# Side-chain chemistry of a minibinder against a bacterial calcium binding protein

An acidic protein surface is costly to cover, because its carboxylates and exposed backbone groups must exchange water for other partners. The site considered here, on a bacterial calcium binding protein, poses this problem across helices, loops and a short stretch of strand, with hydrophobic residues scattered among the charges.

Target sequence: MSRSKRATIDALIAEATVDCYNDSECVTGFYTMLEDNLAVPFRTAVLGVDVTVTGVDLGVDDQITAVCTRDRAKQRVPVLDLPLPTPPPDGVQWIDAYRHWLRGM

Starting minibinder, 94 residues: SVMEENRRLVREYGPPHIREAYEKYVKERDKVEDKEYEEYKRQVDEFLLKLLRQLEAAIKAGDKAKADELKRRIVKMAKVMAGKFKVIKKTLNH

The two are predicted to dock like this:
Amino acid sequence: MSRSKRATIDALIAEATVDCYNDSECVTGFYTMLEDNLAVPFRTAVLGVDVTVTGVDLGVDDQITAVCTRDRAKQRVPVLDLPLPTPPPDGVQWIDAYRHWLRGM
Amino acid sequence: SVMEENRRLVREYGPPHIREAYEKYVKERDKVEDKEYEEYKRQVDEFLLKLLRQLEAAIKAGDKAKADELKRRIVKMAKVMAGKFKVIKKTLNH
């Protein structure tokens, strides 16, 4: 990863985690950035099935999930496992920052 | 009380989006009716009070850059804590 991309990711991590004092609060911080900034709805394919992603949710285990829908059915997919379309929606930089934050733990 | 002072400062110094985020936080916090979390609520409210008092001071000093920074932090904190208490409520209902 280039130094410019690393610096950008570090800035996003700092913003998502400002005033957070434990891992649960930090995860909630990334969730808040995704809730505010991830452009929804968008379409993608999960295991070969076309779905509409309508938002993100935060579960009892502090797991950030994408809310995927198809024909009134709803399924939550961990956001870090969500395939992204080309071009990706606005706001995916926050998914990338969350991934890097978790890996740097 | 800390809650009464927070509400006053948000009303006096918070633009509409801060007031909205704060009210959402209060709503989600109040749904958690478990004694185990009362100390956590107190800690969050005291931290919000600290930020709101700094915002008041920055506004009175005419320090627009500091005031804008504090407004961003307060909105973010309120949203993060609303989310946190939403998850706590889900856990308690589980």
């Amino acid at each position: 990863m280039s130094r410019s991309k690393r610096a950008t990711i570090d800035a996003l991590i700092a913003e998502a985690t400002v005033d957070c004092y434990n891992d649960s609060e930090c995860v909630t911080g990334f969730y808040t950035m995704l809730e505010d900034n991830l452009a929804v709805p968008f379409r993608t394919a999960v295991l070969g099935v076309d779905v509409t992603v309508t938002g993100v949710d935060l579960g009892v285990d502090d797991q950030i999930t994408a809310v995927c829908t198809r024909d009134r059915a709803k399924q939550r997919v961990p956001v870090l496992d969500l395939p992204l379309p080309t071009p990706p929606p606005d706001g995916v930089q926050w998914i990338d920052a969350y991934r890097h934050w978790l890996r740097g733990m | 009380s800390v809650m009464e002072e927070n509400r006053r400062l948000v009303r006096e110094y918070g633009p509409p989006h801060i007031r909205e985020a704060y009210e959402k936080y209060v709503k989600e916090r109040d749904k958690v009716e478990d004694k185990e979390y009362e100390e956590y609520k107190r800690q969050v409210d005291e931290f919000l009070l600290k930020l709101l008092r700094q915002l008041e001071a920055a506004i009175k000093a005419g320090d627009k850059a500091k005031a804008d920074e504090l407004k961003r932090r307060i909105v973010k904190m309120a949203k993060v804590m609303a989310g946190k208490f939403k998850v706590i409520k889900k856990t308690l209902n589980h």

All structures and effects reported here come from computational prediction, with none measured experimentally. The binder meets the site through its third and fourth helices. Each round places one substitution in the reference, meaning the best design so far, which is initially the starting sequence.

## Round 1: M81Y

With M81Y, predicted binding suffers severely. Met81, in the binder's fourth helix, rests against target Glu25, whereas the tyrosine variant has no reliable bound arrangement. A rigid ring may fit poorly in a space that accommodates a flexible thioether. Methionine stays.

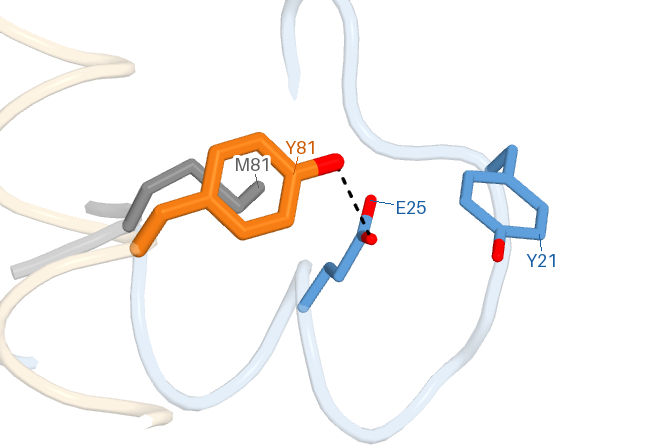
M81Y near target Tyr21 and Glu25, with the old side chain in gray, the new one in orange and target residues in blue. The close-ups each come from a single predicted structure, whose polar contacts are dashed; some don't hold up in repeat predictions, and the text doesn't count them.

## Round 2: K84A

Swapped into the reference, K84A impairs predicted binding. Lys84 of the fourth helix hydrogen-bonds to target Ser24, while alanine only grazes target Thr28. The loss of reach and of a donor group probably accounts for the decline, and lysine is retained.

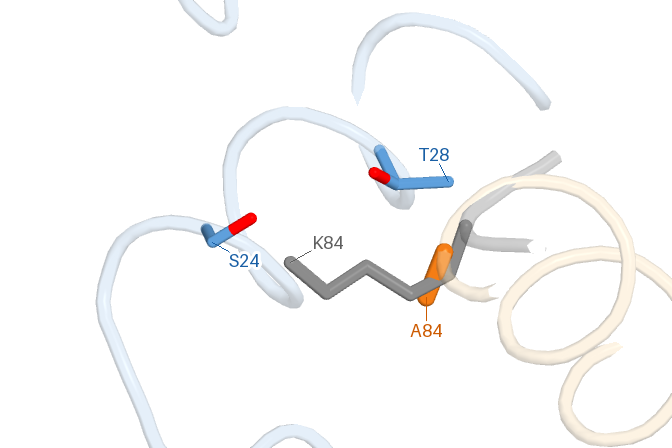
K84A with target Ser24 and Thr28.

## Round 3: K76R

K76R, when placed in the reference, favorably shifts predicted binding. From the fourth helix, Lys76 hydrogen-bonds to the backbone of target Glu15 and Ala16 and lies against Ala16, Gly29 and Met33. Arginine bonds to the target backbone at Ala16 and Gly29, as well as to Thr32, and packs against Val18 and Met33. Its broad guanidinium group donates hydrogen bonds in several directions, which plausibly lets it bridge these parts of the site. The K76R variant becomes the reference.

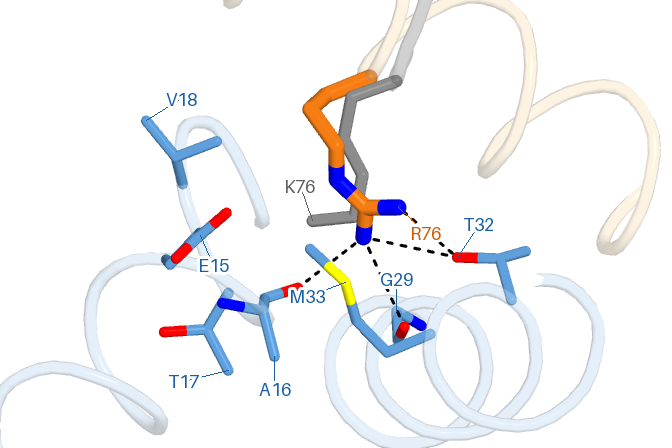
K76R among target Glu15, Ala16, Thr17, Val18, Gly29, Thr32 and Met33.

## Round 4: K90R

As for K90R, computed binding is essentially unaffected. At this position late in the fourth helix, either residue forms a salt bridge with target Asp57 and a hydrogen bond to the backbone of target Leu58. Arginine appears simply to duplicate the work of lysine, which remains in the reference.

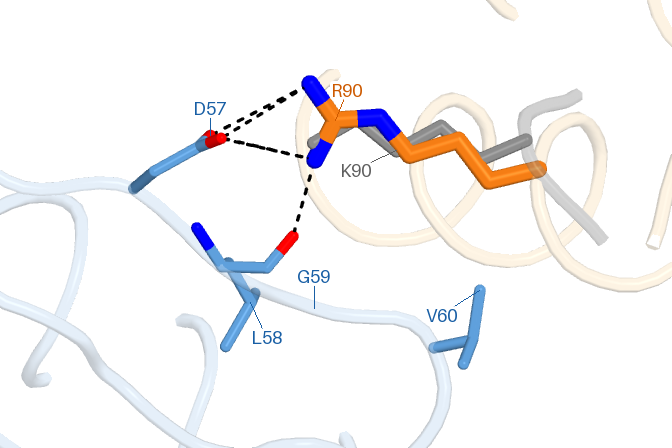
K90R beside target Asp57, Leu58, Gly59 and Val60.

## Round 5: R76I

Introduced into the reference, R76I greatly impairs modelled binding. Arginine's hydrogen bonds to target Ala16, Gly29 and Thr32 give way to an uncertain interface. Isoleucine is shorter, branched and nonpolar, so the result suggests that hydrophobic bulk cannot replace those bonds. Arg76 is kept.

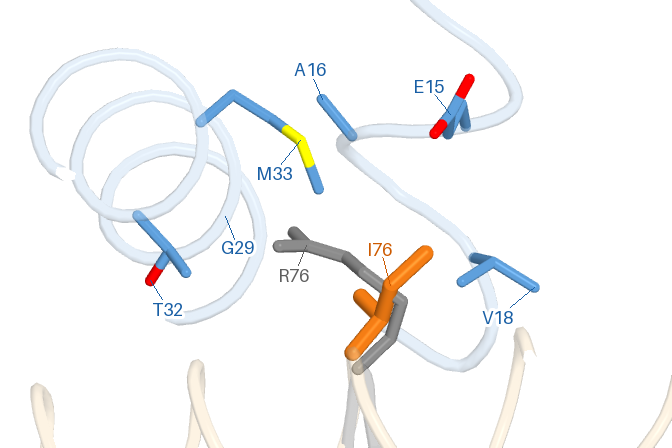
R76I with target Glu15, Ala16, Val18, Gly29, Thr32 and Met33.

## Round 6: L51A

L51A shifts predicted binding sharply for the worse and is discarded. Leu51, in the binder's third helix, only brushes target Asp19, yet the alanine variant cannot be placed dependably on the target. So slight a contact does not explain the loss; leucine may instead support the packing of the binder's own helices.

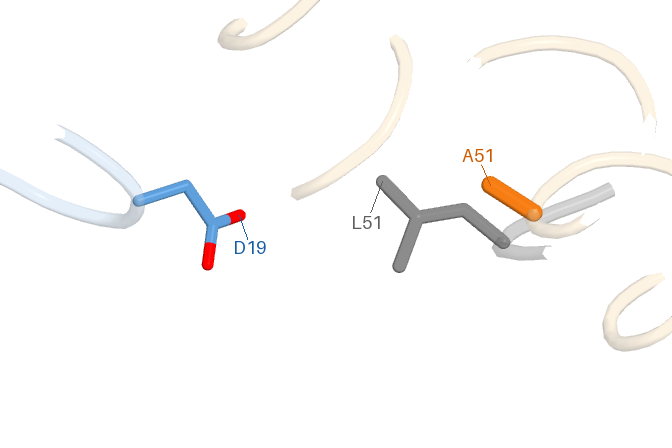
L51A near target Asp19.

## Round 7: R76N

In the case of R76N, predicted binding suffers heavily. The complex becomes ill-defined, and the reference keeps arginine. Asparagine can donate hydrogen bonds, but it is neutral and probably too short to span target Ala16, Gly29 and Thr32. Together with isoleucine, it points to a need for length and positive charge.

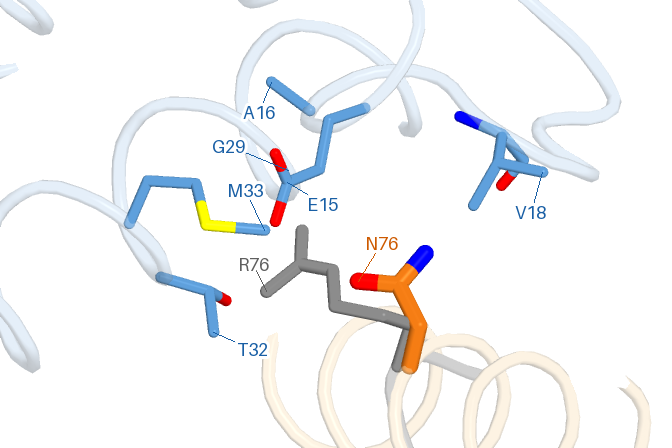
R76N amid target Glu15, Ala16, Val18, Gly29, Thr32 and Met33.

## Round 8: R73Y

Swapped into the reference, R73Y severely weakens computed binding. Arg73 of the fourth helix forms a salt bridge with Asp19 in a target loop; with tyrosine, no trustworthy complex emerges. A neutral phenol presumably cannot compensate the carboxylate as arginine does, and the substitution is dropped.

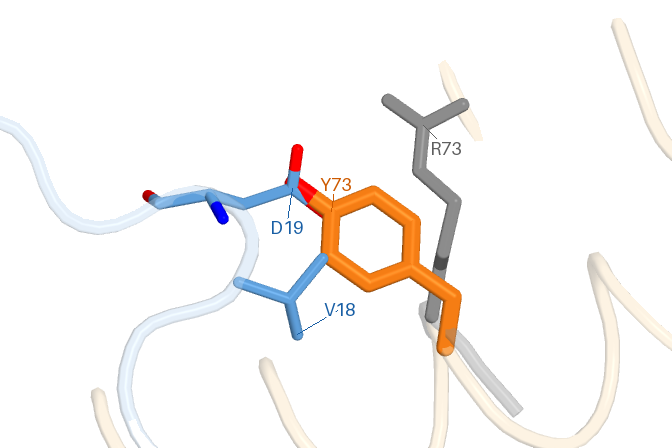
R73Y, laid onto the earlier design's pose, with target Val18 and Asp19.

## Round 9: K84L

K84L, when placed in the reference, brings a large unfavorable shift in predicted binding. Leucine cannot supply lysine's hydrogen bond to target Ser24, and its own contacts are unresolved. Since alanine also lacks that bond yet still yields a defined complex, branched nonpolar bulk may carry a further cost. Lys84 stays.

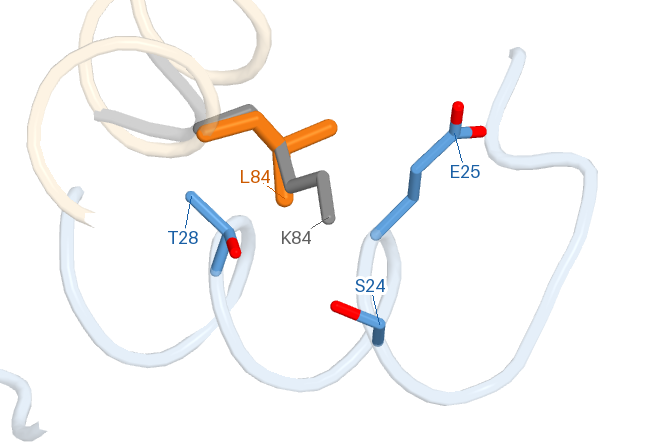
K84L, superimposed on the earlier design's pose, with target Ser24, Glu25 and Thr28.

## Round 10: R73L

With R73L, modelled binding deteriorates greatly. The salt bridge to target Asp19 is no longer possible, and the binder's placement becomes doubtful. Aliphatic and aromatic replacements fare alike, which implicates the missing charge or reach. The reference retains Arg73.

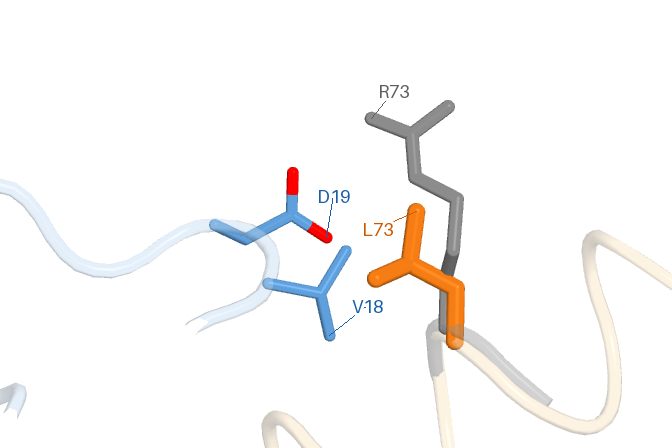
R73L, overlaid on the earlier design's pose, beside target Val18 and Asp19.

## Round 11: K79Y

Introducing K79Y strongly impairs predicted binding. Lys79, in the fourth helix, lies along target Thr32 and pairs with target Asp36, whereas the variant has no credible binding geometry. Tyrosine offers a packing surface but no charge, a likely reason for the loss. It is not carried forward.

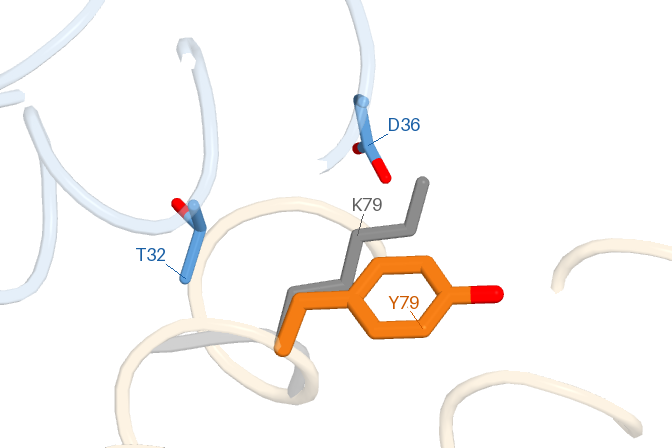
K79Y, laid onto the earlier design's pose, with target Thr32 and Asp36.

## Round 12: K79V

K79V moves computed binding far below that of the reference, which keeps lysine. Valine cannot form the salt bridge to target Asp36, and no contacts can be assigned to it with confidence. Because small and large neutral residues both fare badly, charge appears to matter more here than volume.

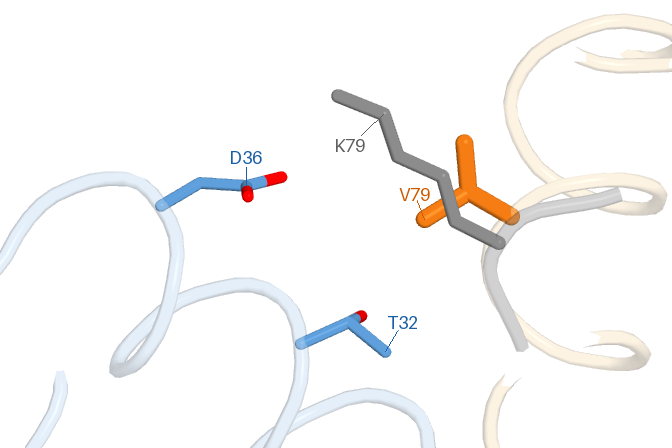
K79V next to target Thr32 and Asp36.

## Round 13: K86F

As for K86F, predicted binding suffers greatly. Lys86 of the fourth helix makes only glancing contact with target Tyr31, but phenylalanine leaves the whole complex uncertain. The contacts do not account for this, although losing a positive charge near an acidic target could contribute. Lys86 is retained.

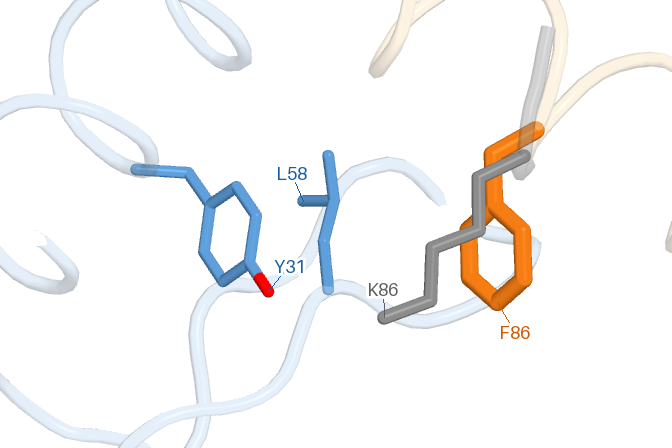
K86F near target Tyr31 and Leu58.

## Round 14: K90H

Swapped into the reference, K90H sharply impairs modelled binding and is set aside. Lysine reaches target Asp57 and the Leu58 backbone, while the histidine variant lacks a dependable interface. Histidine is shorter and mostly uncharged at neutral pH, so it probably lacks what makes lysine and arginine interchangeable here.

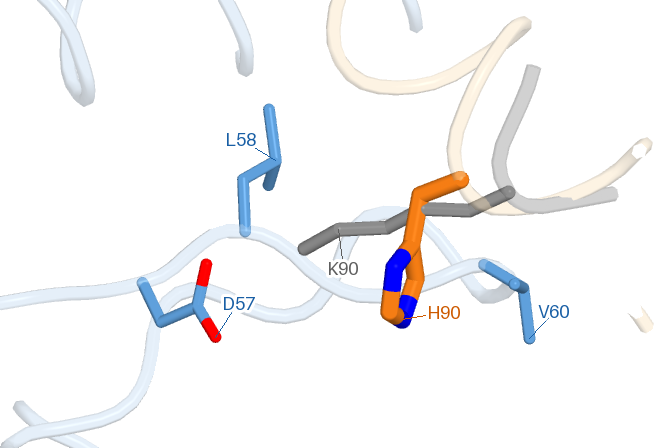
K90H with target Asp57, Leu58 and Val60.

## Round 15: Y40H

Y40H, when placed in the reference, lowers predicted binding by a wide margin. Tyr40, in the binder's third helix, hydrogen-bonds to target Glu25; with histidine, the bound arrangement is unresolved. Imidazole can also donate a hydrogen bond, but may fall short of a carboxylate that the phenolic hydroxyl reaches. Tyrosine stays.

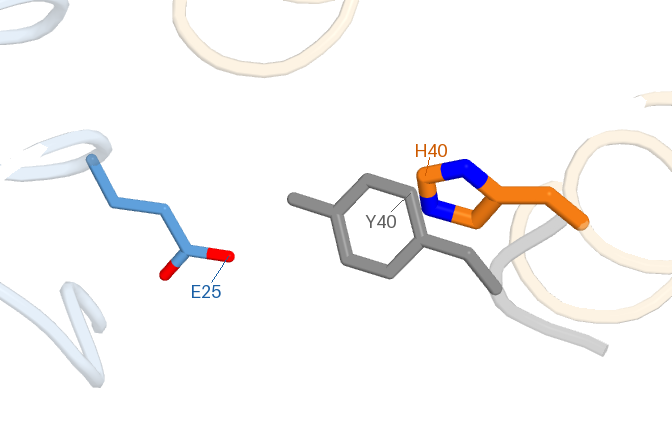
Y40H beside target Glu25.

## Round 16: K84Y

In the case of K84Y, computed binding suffers severely. Lysine's hydrogen bond to target Ser24 has no identifiable successor, as the variant cannot be positioned reliably. A hydroxyl on a bulky ring seems insufficient, and the alanine, leucine and tyrosine results all suggest a preference for a slender, charged donor. The reference is unchanged.

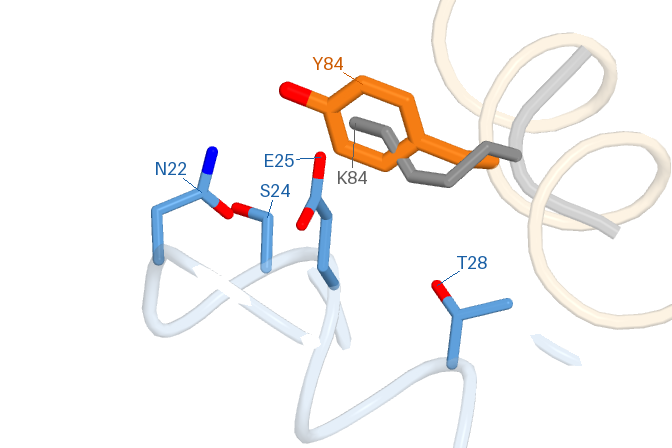
K84Y among target Asn22, Ser24, Glu25 and Thr28.

## Round 17: F47R

Swapped into the reference, F47R greatly boosts predicted binding. In the reference, Phe47 of the third helix rests against target Asp19, presenting a nonpolar ring to an acidic residue. Arginine hydrogen-bonds to the backbone of that aspartate, lies against target Tyr21 and forms a salt bridge with target Glu25. Elsewhere, binder Met77 gains packing against target Asp19, and binder Lys84 against target Ser24. The likely advantage is that guanidinium preserves a flat packing surface while supplying charge and donors that phenylalanine lacks. The substitution is adopted.

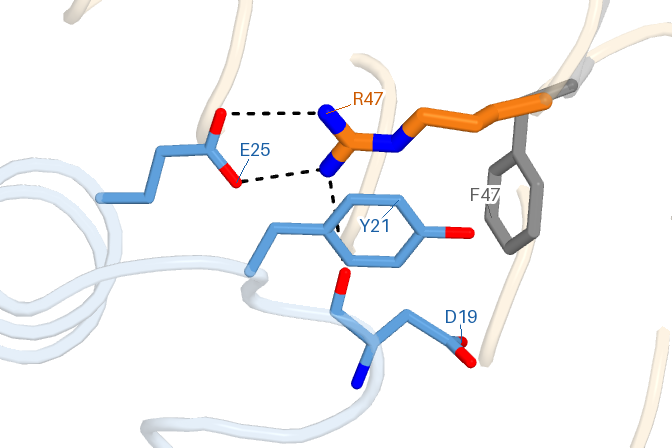
F47R with target Asp19, Tyr21 and Glu25.

## The resulting design: F47R+K76R

The best design in the series carries F47R+K76R. Its predicted binding is far better than that of the starting sequence, and its interface is modelled with confidence.

Final sequence: SVMEENRRLVREYGPPHIREAYEKYVKERDKVEDKEYEEYKRQVDERLLKLLRQLEAAIKAGDKAKADELKRRIVRMAKVMAGKFKVIKKTLNH

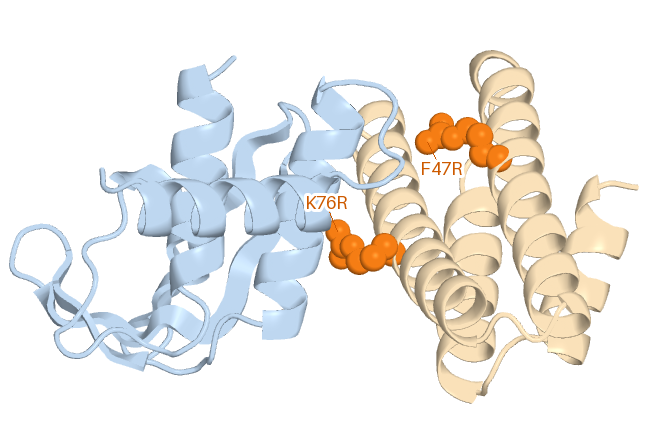
The whole final complex, with the target in pale blue, the binder in pale orange and the F47R+K76R side chains as orange spheres.

## What the target asks of a binder

The predictions favor long, positively charged side chains that reach the target's carboxylates and backbone. Arginine is preferred at binder position 47, where it links target Asp19, Tyr21 and Glu25, and at position 76, where it bonds to target Ala16, Gly29 and Thr32. Binder Arg73, Lys79 and Lys90 pair with target Asp19, Asp36 and Asp57, respectively, and arginine serves about equally well at position 90. Binder Lys84 and Tyr40 supply hydrogen bonds to target Ser24 and Glu25.

Nonpolar binder residues complete the modelled interface. Met81 is favored over tyrosine, while Met77, Val80 and Val87 make packing contacts whose importance is untested. The predictions also favor keeping Leu51 and Lys86, despite their marginal contact with the target. Above all, they argue against shortening the binder's hydrogen-bond donors or exchanging its interfacial lysines and arginines for neutral residues, whether aliphatic, aromatic or polar.